# Antibody Fv variants against a Pseudomonas DUF3077 domain-containing protein

Target sequence: MIKIVPDPPRPLIHTPYFSIHSDISPHDALTQARELIRAVAQTLDEHCCAHAGEPGLSRLAHTAQAAESAAILLQHASERMSAEGEIA

Starting Fv, with each chain numbered sequentially: VH: EVQLVQSGAEVKKPGASVKVSCKASGYTFTSYMIHWVRQAPGQGLEWIGGISPSYGLAYYRRKFQGRVTMTADTSTSTVYMELSSLRSEDTAVYYCARLEKNRLGGTRWFSYWGQGTLVTVSS VL: DVQVTQSPSSLSASVGDRVTITCRSSQSNPDSYGGNGASWYLHKPGKAPQLLIYDASTRASGVPDRFSGSGSGTDFTLTISSLQPEDFATYYCLQFIDYMFTFGQGTKVEIK

Computed backbone of the complex, before any changes:
Amino acid sequence: MIKIVPDPPRPLIHTPYFSIHSDISPHDALTQARELIRAVAQTLDEHCCAHAGEPGLSRLAHTAQAAESAAILLQHASERMSAEGEIA
Amino acid sequence: EVQLVQSGAEVKKPGASVKVSCKASGYTFTSYMIHWVRQAPGQGLEWIGGISPSYGLAYYRRKFQGRVTMTADTSTSTVYMELSSLRSEDTAVYYCARLEKNRLGGTRWFSYWGQGTLVTVSS
Amino acid sequence: DVQVTQSPSSLSASVGDRVTITCRSSQSNPDSYGGNGASWYLHKPGKAPQLLIYDASTRASGVPDRFSGSGSGTDFTLTISSLQPEDFATYYCLQFIDYMFTFGQGTKVEIK
């Protein structure tokens, strides 16, 4: 007799450094996206600090600001989704 | 509560090196940079540089480039600043401080400070 | 290099006086860097510096209402509305411009 076992969630994103599965909730997906882009923004900012005064830095600084702005937008969307999605 | 506790006073001869520690507690150590500021007798506050504990990436004011090294030990939540080739003008109180910044990072400041470490360089 | 100049370098005042200190930088950040602001510190011999004001005008926790900050761009002001005995100290402004920190030279506030 063969047991029927439900299929596990499939990988949605799989890299050498992290894995996210297809059953992730919209809210958790937004949270993960915010944390990823905030990590990018932090790394770029630290690089800009380490290379202050070097030519060409302004492009990286603008990129860091864009990443931080994206993190802010993700947070806003997550908060709006929670408030509008609540069922009383 | 956030605390930064520094190592004790040091007396050094010219040409030696000094390594000052700053142990952090009360927050997630890898989430904030630690910076160093000094004050020589009769002088104002002078920024030296800072380090990000998450990657160990440090940056220094140009004046100190080549003489200062900052490291972080995440297992002990401790940052170290080492200043080499000491001169009498390096006599100062050295402070560590935790970096704060606004959302977009255009303004930054220091809310939490260590108690200070007197380094005296004399022959 | 960025220069940050405080004015005055020193002053004498009495308890109850209004004190105003200015902080001017030689340049500001581009708007795309997320803003400009100064922070203000009180420093007494033998003590760590104490944050009073950050982001131009926000009082740090536990700082009395008599301390206020204002300004934008390259010009910032710290005001002490009614000086108290514990306020005799040296005051520093700090600006973060082009990924560098620059302190003003300090303003010593002495009892008249």

All structures and binding outcomes here are computational predictions, and none has been measured.

## Candidate 1

What does light M100I, in CDR-L3, do to the starting design?

Result: The two score about level, so the start remains the incumbent, the best design so far. Light Met100 rests against target Ala52, whereas the shorter, branched isoleucine only grazes it. This contact appears to contribute little.

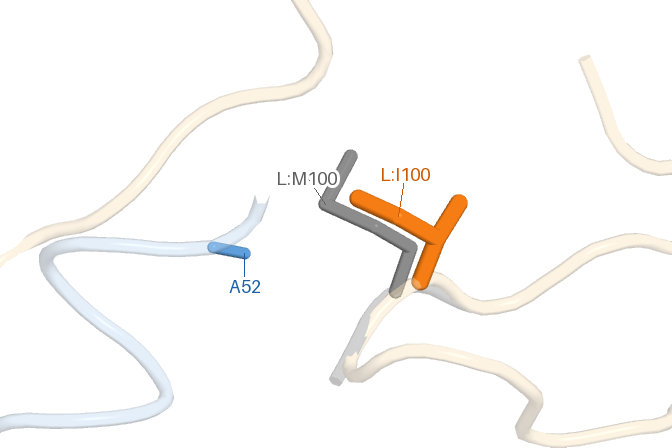
Light M100I beside target Ala52, with the old side chain gray, the new one orange and the target blue. The close-ups each come from a single predicted structure, whose polar contacts are dashed; the discussion ignores those that don't recur across predictions.

## Candidate 2

How does heavy Y59M/light Y99I, in CDR-H2 and CDR-L3, fare?

Result: It scores below the incumbent and is dropped. Heavy Tyr59 lies against target Cys49 and Ala50, and light Tyr99 against target Cys48, Cys49 and Ala61. With both rings gone, the Fv cannot be placed reliably. Lost aromatic packing is a plausible cause, but neither swap can be blamed separately.

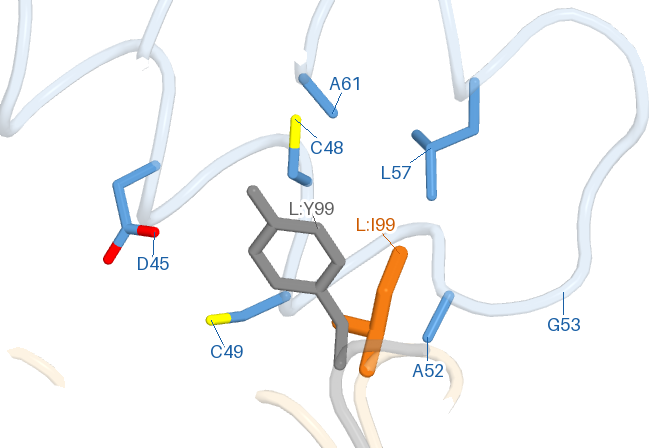
Light Y99I overlaid on the incumbent's pose, near target Cys48, Cys49 and Ala61.

## Candidate 3

What follows from heavy Y32H/S54R, in CDR-H1 and CDR-H2?

Result: The candidate roughly ties, and the incumbent stays. Heavy position 32 makes no consistent target contact with either side chain. Heavy Ser54 only brushes target Glu46, while the longer arginine reaches a hydrogen bond with target Gln42, without evident benefit.

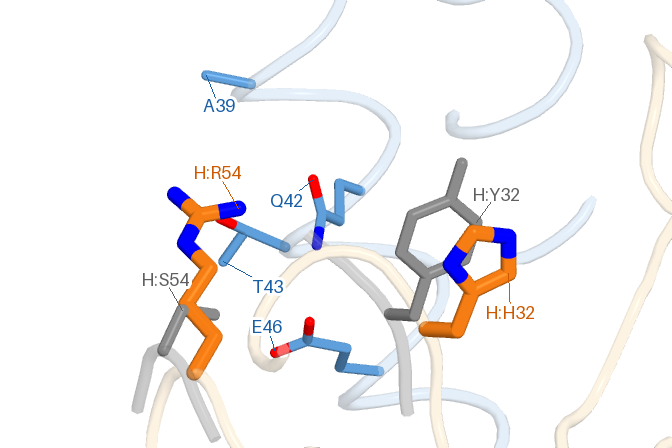
Heavy Y32H/S54R with target Ala39, Gln42, Thr43 and Glu46.

## Candidate 4

How does heavy S54H compare?

Result: It scores on a par with the incumbent and is not kept. Histidine trades a glancing contact with target Glu46 for one with Gln42, and heavy Leu57 loses its packing against target Ala50. Heavy position 54 seems to be a tolerant edge site.

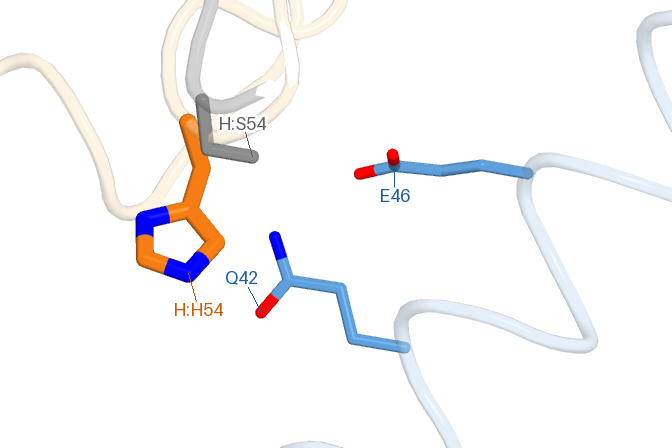
Heavy S54H near target Gln42 and Glu46.

## Candidate 5

What happens with heavy Y55S, the next position along CDR-H2?

Result: This swap scores above the incumbent and is carried forward. Heavy Tyr55 hydrogen-bonds to target Thr43; serine bonds to target Glu46 instead, although heavy Ser52 stops packing against that glutamate. A small hydroxyl donor probably suits the carboxylate, placing a polar partner beside it without a bulky ring.

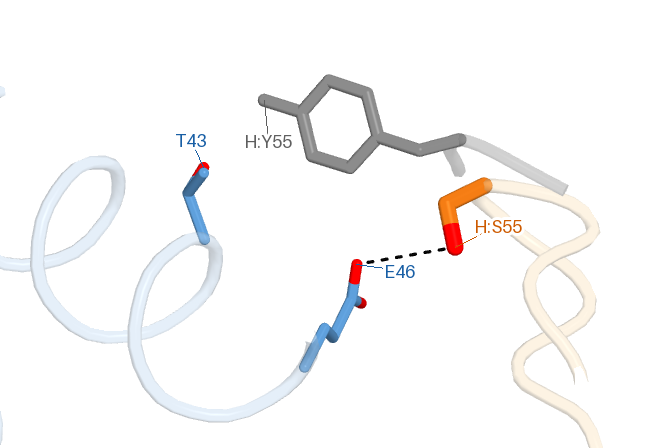
Heavy Y55S with target Thr43 and Glu46.

## Candidate 6

Where does light P30S, in CDR-L1, land?

Result: It comes out about even, leaving the incumbent in place. Neither proline nor serine holds a steady target contact here, and elsewhere heavy Ser52 regains its packing on target Glu46. Any backbone freedom gained by removing proline seems unimportant.

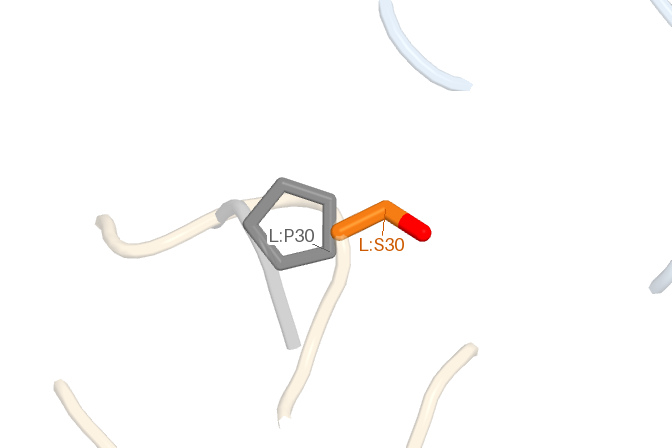
Light P30S, with no target residue close enough to draw.

## Candidate 7

What is the effect of heavy S55F?

Result: Phenylalanine scores below serine, which stays. The ring packs against target Thr43 and Glu46 but cannot form serine's hydrogen bond to Glu46. Extra packing appears elsewhere too, including light Tyr99 against target Leu57. More contact apparently does not compensate for putting a large nonpolar group beside a charge.

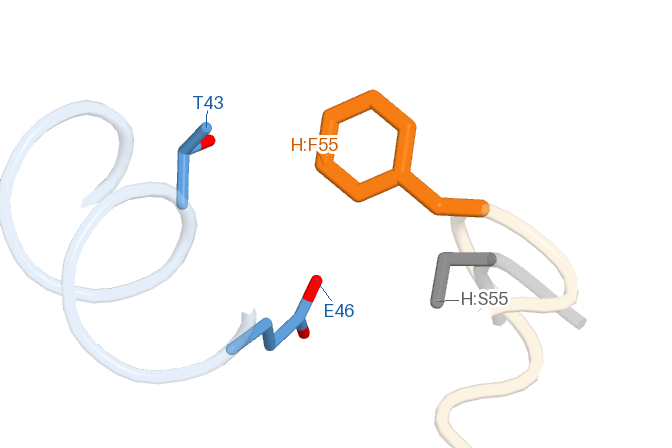
Heavy S55F with target Thr43 and Glu46.

## Candidate 8

And how does heavy S55T do?

Result: It scores below the incumbent and is set aside. Threonine keeps the hydrogen bond to target Glu46, so the contacts do not explain the drop. Since tyrosine, phenylalanine and threonine all trail serine, this position may favor a small, unbranched side chain.

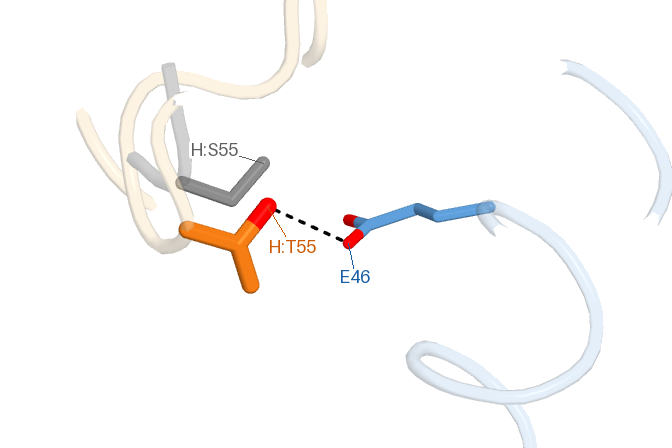
Heavy S55T beside target Glu46.

## Candidate 9

What does light D31N/S32E do in CDR-L1?

Result: The pair scores much like the incumbent and is not adopted. Light Asp31 packs against and hydrogen-bonds to target His62, and makes a backbone hydrogen bond with target Gln65; asparagine keeps none of this. Light Ser32 has no steady contact in the incumbent, but glutamate bonds to target Ser58 and leans on His62. Light Tyr33 and Tyr99 also reach target Leu57, while heavy Leu104 leaves target Glu68. Gains and losses may cancel.

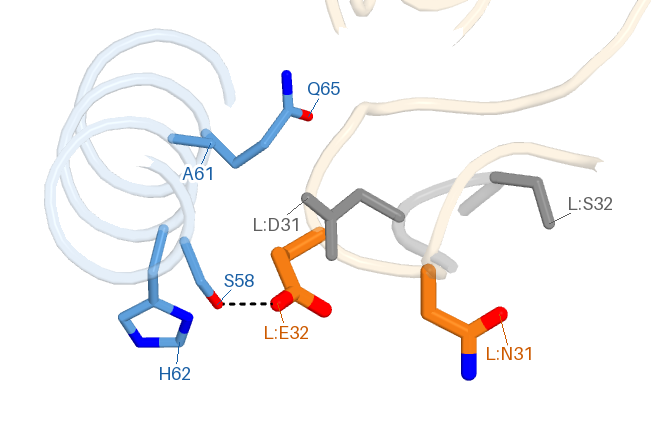
Light D31N/S32E near target Ser58, His62 and Gln65, with the incumbent overlaid on the new pose.

## Candidate 10

How does heavy M33N, in CDR-H1, perform?

Result: Scoring above the incumbent, it takes over. Heavy Met33 only skims target Asp45, and asparagine has no steady target contact, so no new interaction accounts for the gain. Perhaps a shorter, polar side chain sits more comfortably near Asp45, which forms salt bridges with heavy Lys101 and Arg108.

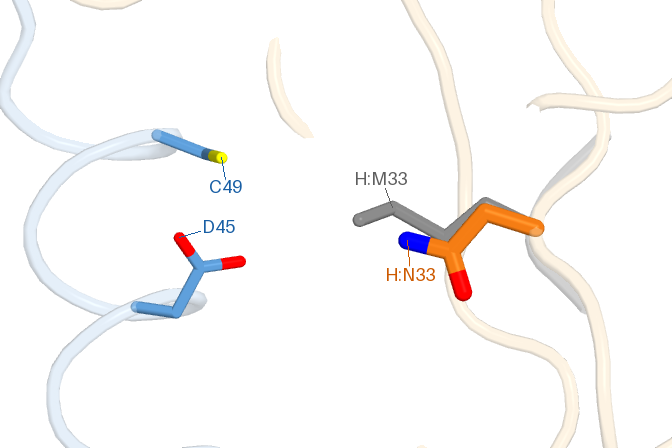
Heavy M33N near target Asp45 and Cys49.

## Candidate 11

What comes of light Y33T/D98Y, in CDR-L1 and CDR-L3?

Result: There is no clear change, and the incumbent holds. Light Tyr33 lies against target His62 and Gln65, whereas threonine scarcely reaches Gln65. Light Asp98 grazes target Ala52 and Gly53, and tyrosine grazes only Ala52. The ring at light 33 looks dispensable, unless the other swap masks its loss.

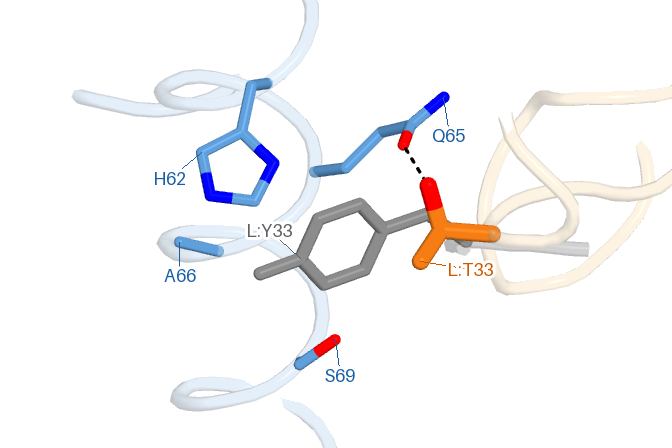
Light Y33T with target His62, Gln65, Ala66 and Ser69.

## Candidate 12

How does light Y33F compare?

Result: The candidate scores level with the incumbent, so tyrosine stays. Phenylalanine still packs against target Gln65 and adds a backbone hydrogen bond with it, but gives up target His62. The tyrosine hydroxyl seems unnecessary here.

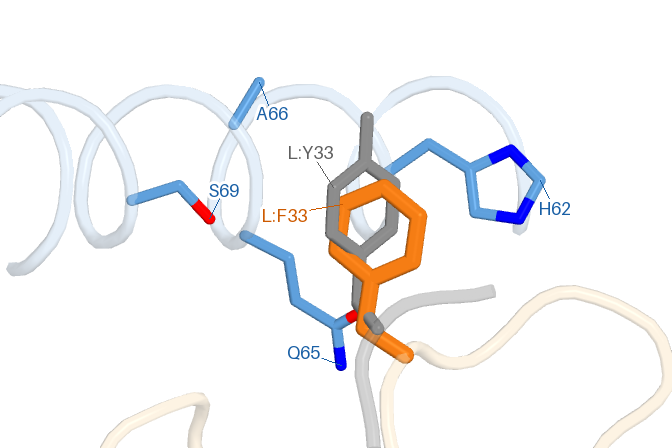
Light Y33F with target His62, Gln65, Ala66 and Ser69.

## Candidate 13

What does heavy Y59F change in CDR-H2?

Result: The outcome is a near tie, and the swap is not kept. Both rings cover target Cys49 and Ala50, though light Tyr33 loses its contact with target His62. Against these small, largely nonpolar residues, the ring at heavy 59 presumably matters more than its hydroxyl.

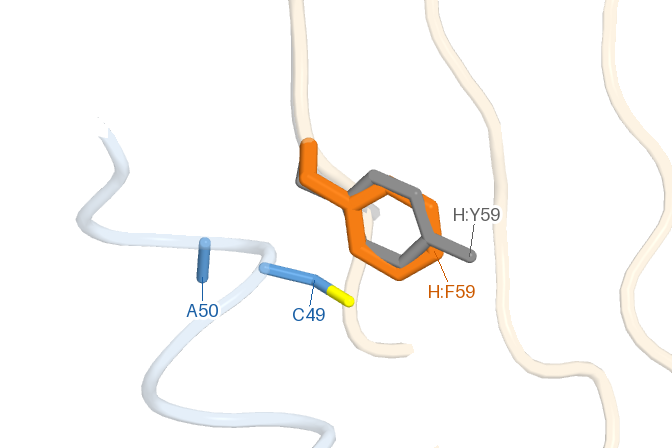
Heavy Y59F beside target Cys49 and Ala50.

## Candidate 14

Where does heavy G106D/light P30S, in CDR-H3 and CDR-L1, rank?

Result: It scores above the incumbent, and both swaps are carried forward. Heavy Gly106 has no steady contact, while aspartate hydrogen-bonds to target Gln65, whose amide is a natural partner for a carboxylate. Light Ser30 loses proline's faint contact with target His62.

Elsewhere, heavy Leu104 settles against target Gln65, light Tyr99 gains packing and a hydrogen bond with target Asp45, and light Met100 stops packing against target Ala52. Light P30S alone is neutral in candidate 6, so heavy G106D is the likelier cause, though that comparison uses an earlier incumbent.

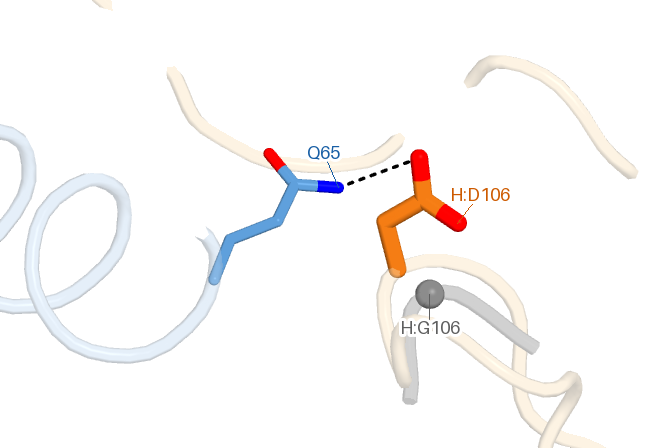
Heavy G106D beside target Gln65.

## Candidate 15

What happens with heavy R108G, in CDR-H3?

Result: The swap scores far below the incumbent and is rejected. Heavy Arg108 forms a salt bridge with target Asp45, and the glycine variant yields no dependable pose. Losing the positive charge is the likely cause, and glycine may also loosen the loop.

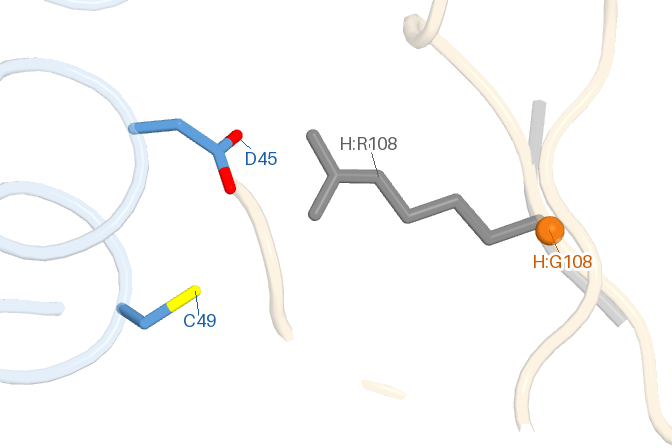
Heavy R108G overlaid on the incumbent's pose, near target Asp45 and Cys49.

## Candidate 16

How does light F101Q, in CDR-L3, fare?

Result: It scores about the same, and the incumbent is retained. Neither side chain engages the target consistently, which probably explains why a switch from aromatic to polar is tolerated.

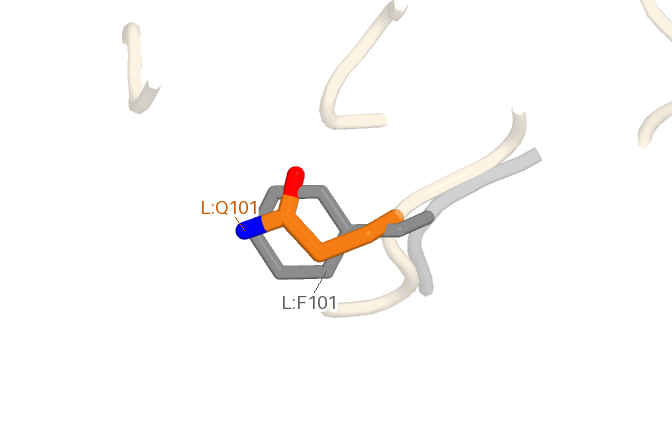
Light F101Q, with no target residue close enough to draw.

## Candidate 17

What follows from heavy R103Y/light Y99V, in CDR-H3 and CDR-L3?

Result: This pair falls far below the incumbent and is discarded. Heavy Arg103 rests on target Ile72. Light Tyr99 hydrogen-bonds to target Asp45 and nestles among Asp45, Cys48, Cys49, Leu57 and Ala61. The variant's placement is too uncertain to assign new contacts. Valine is probably too small to span that patch, but the heavy swap may share the blame.

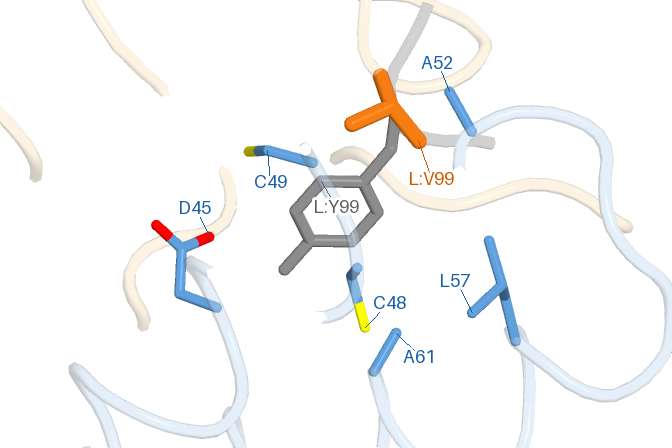
Light Y99V near target Asp45, Cys48, Cys49, Leu57 and Ala61.

## Candidate 18

How does heavy Y59F/light Y99R compare?

Result: It scores far below the incumbent, which stands. Heavy Phe59 keeps target Cys49 and adds Ala50. Light Arg99 forms a salt bridge with target Asp45 and retains Cys48 and Cys49, but loses Leu57 and Ala61. Heavy Leu104 and Asp106 also lose their contacts with target Gln65.

Heavy Y59F alone is neutral on an earlier incumbent, which points to light Y99R. A salt bridge seemingly cannot replace the ring's broad packing, perhaps because target Asp45 already has positive partners.

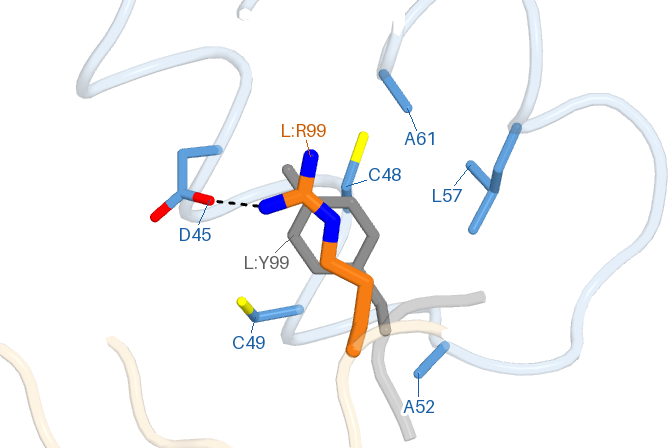
Light Y99R near target Asp45, Cys48, Cys49, Leu57 and Ala61.

## What the predictions favor

The best design is candidate 14, carrying heavy M33N/Y55S/G106D and light P30S. It scores far above the start, and its interface is predicted with moderate confidence.

Its sequence: VH: EVQLVQSGAEVKKPGASVKVSCKASGYTFTSYNIHWVRQAPGQGLEWIGGISPSSGLAYYRRKFQGRVTMTADTSTSTVYMELSSLRSEDTAVYYCARLEKNRLGDTRWFSYWGQGTLVTVSS VL: DVQVTQSPSSLSASVGDRVTITCRSSQSNSDSYGGNGASWYLHKPGKAPQLLIYDASTRASGVPDRFSGSGSGTDFTLTISSLQPEDFATYYCLQFIDYMFTFGQGTKVEIK

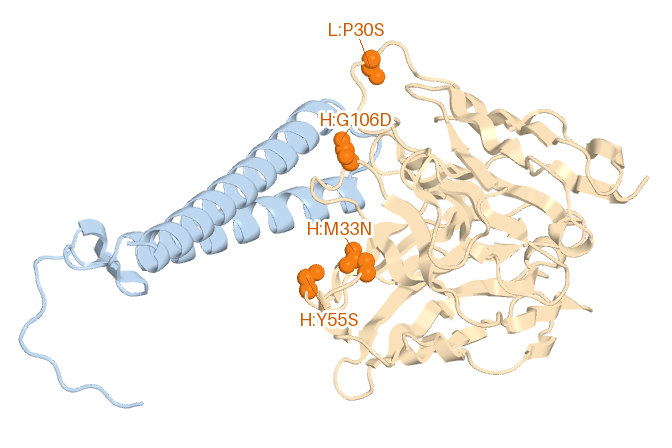
The whole final complex, with the target pale blue, the binder pale orange and side chains that differ from the start as orange spheres.

The predictions favor a binder that meets the acidic residues of this mostly helical site with complementary partners. Target Asp45 takes positive charges from heavy Lys101 and Arg108, and target Glu46 takes small hydroxyls from heavy Ser52 and Ser55. Nearby, asparagine is preferred to methionine at heavy 33.

The nonpolar surface appears to suit rings. Light Tyr99 spans target Cys48, Cys49, Leu57 and Ala61 while bonding to Asp45, and either tyrosine or phenylalanine serves at heavy 59. Heavy Arg103 and Leu104 cover target Ile72, and a hydrogen-bond acceptor at heavy 106 seems to suit target Gln65.

Heavy 32 and 54, and light 30 to 33, 98, 100 and 101, tolerate the swaps tried. The predictions argue against removing heavy Arg108, enlarging heavy Ser55 or replacing light Tyr99, although the evidence on that tyrosine comes only from paired swaps.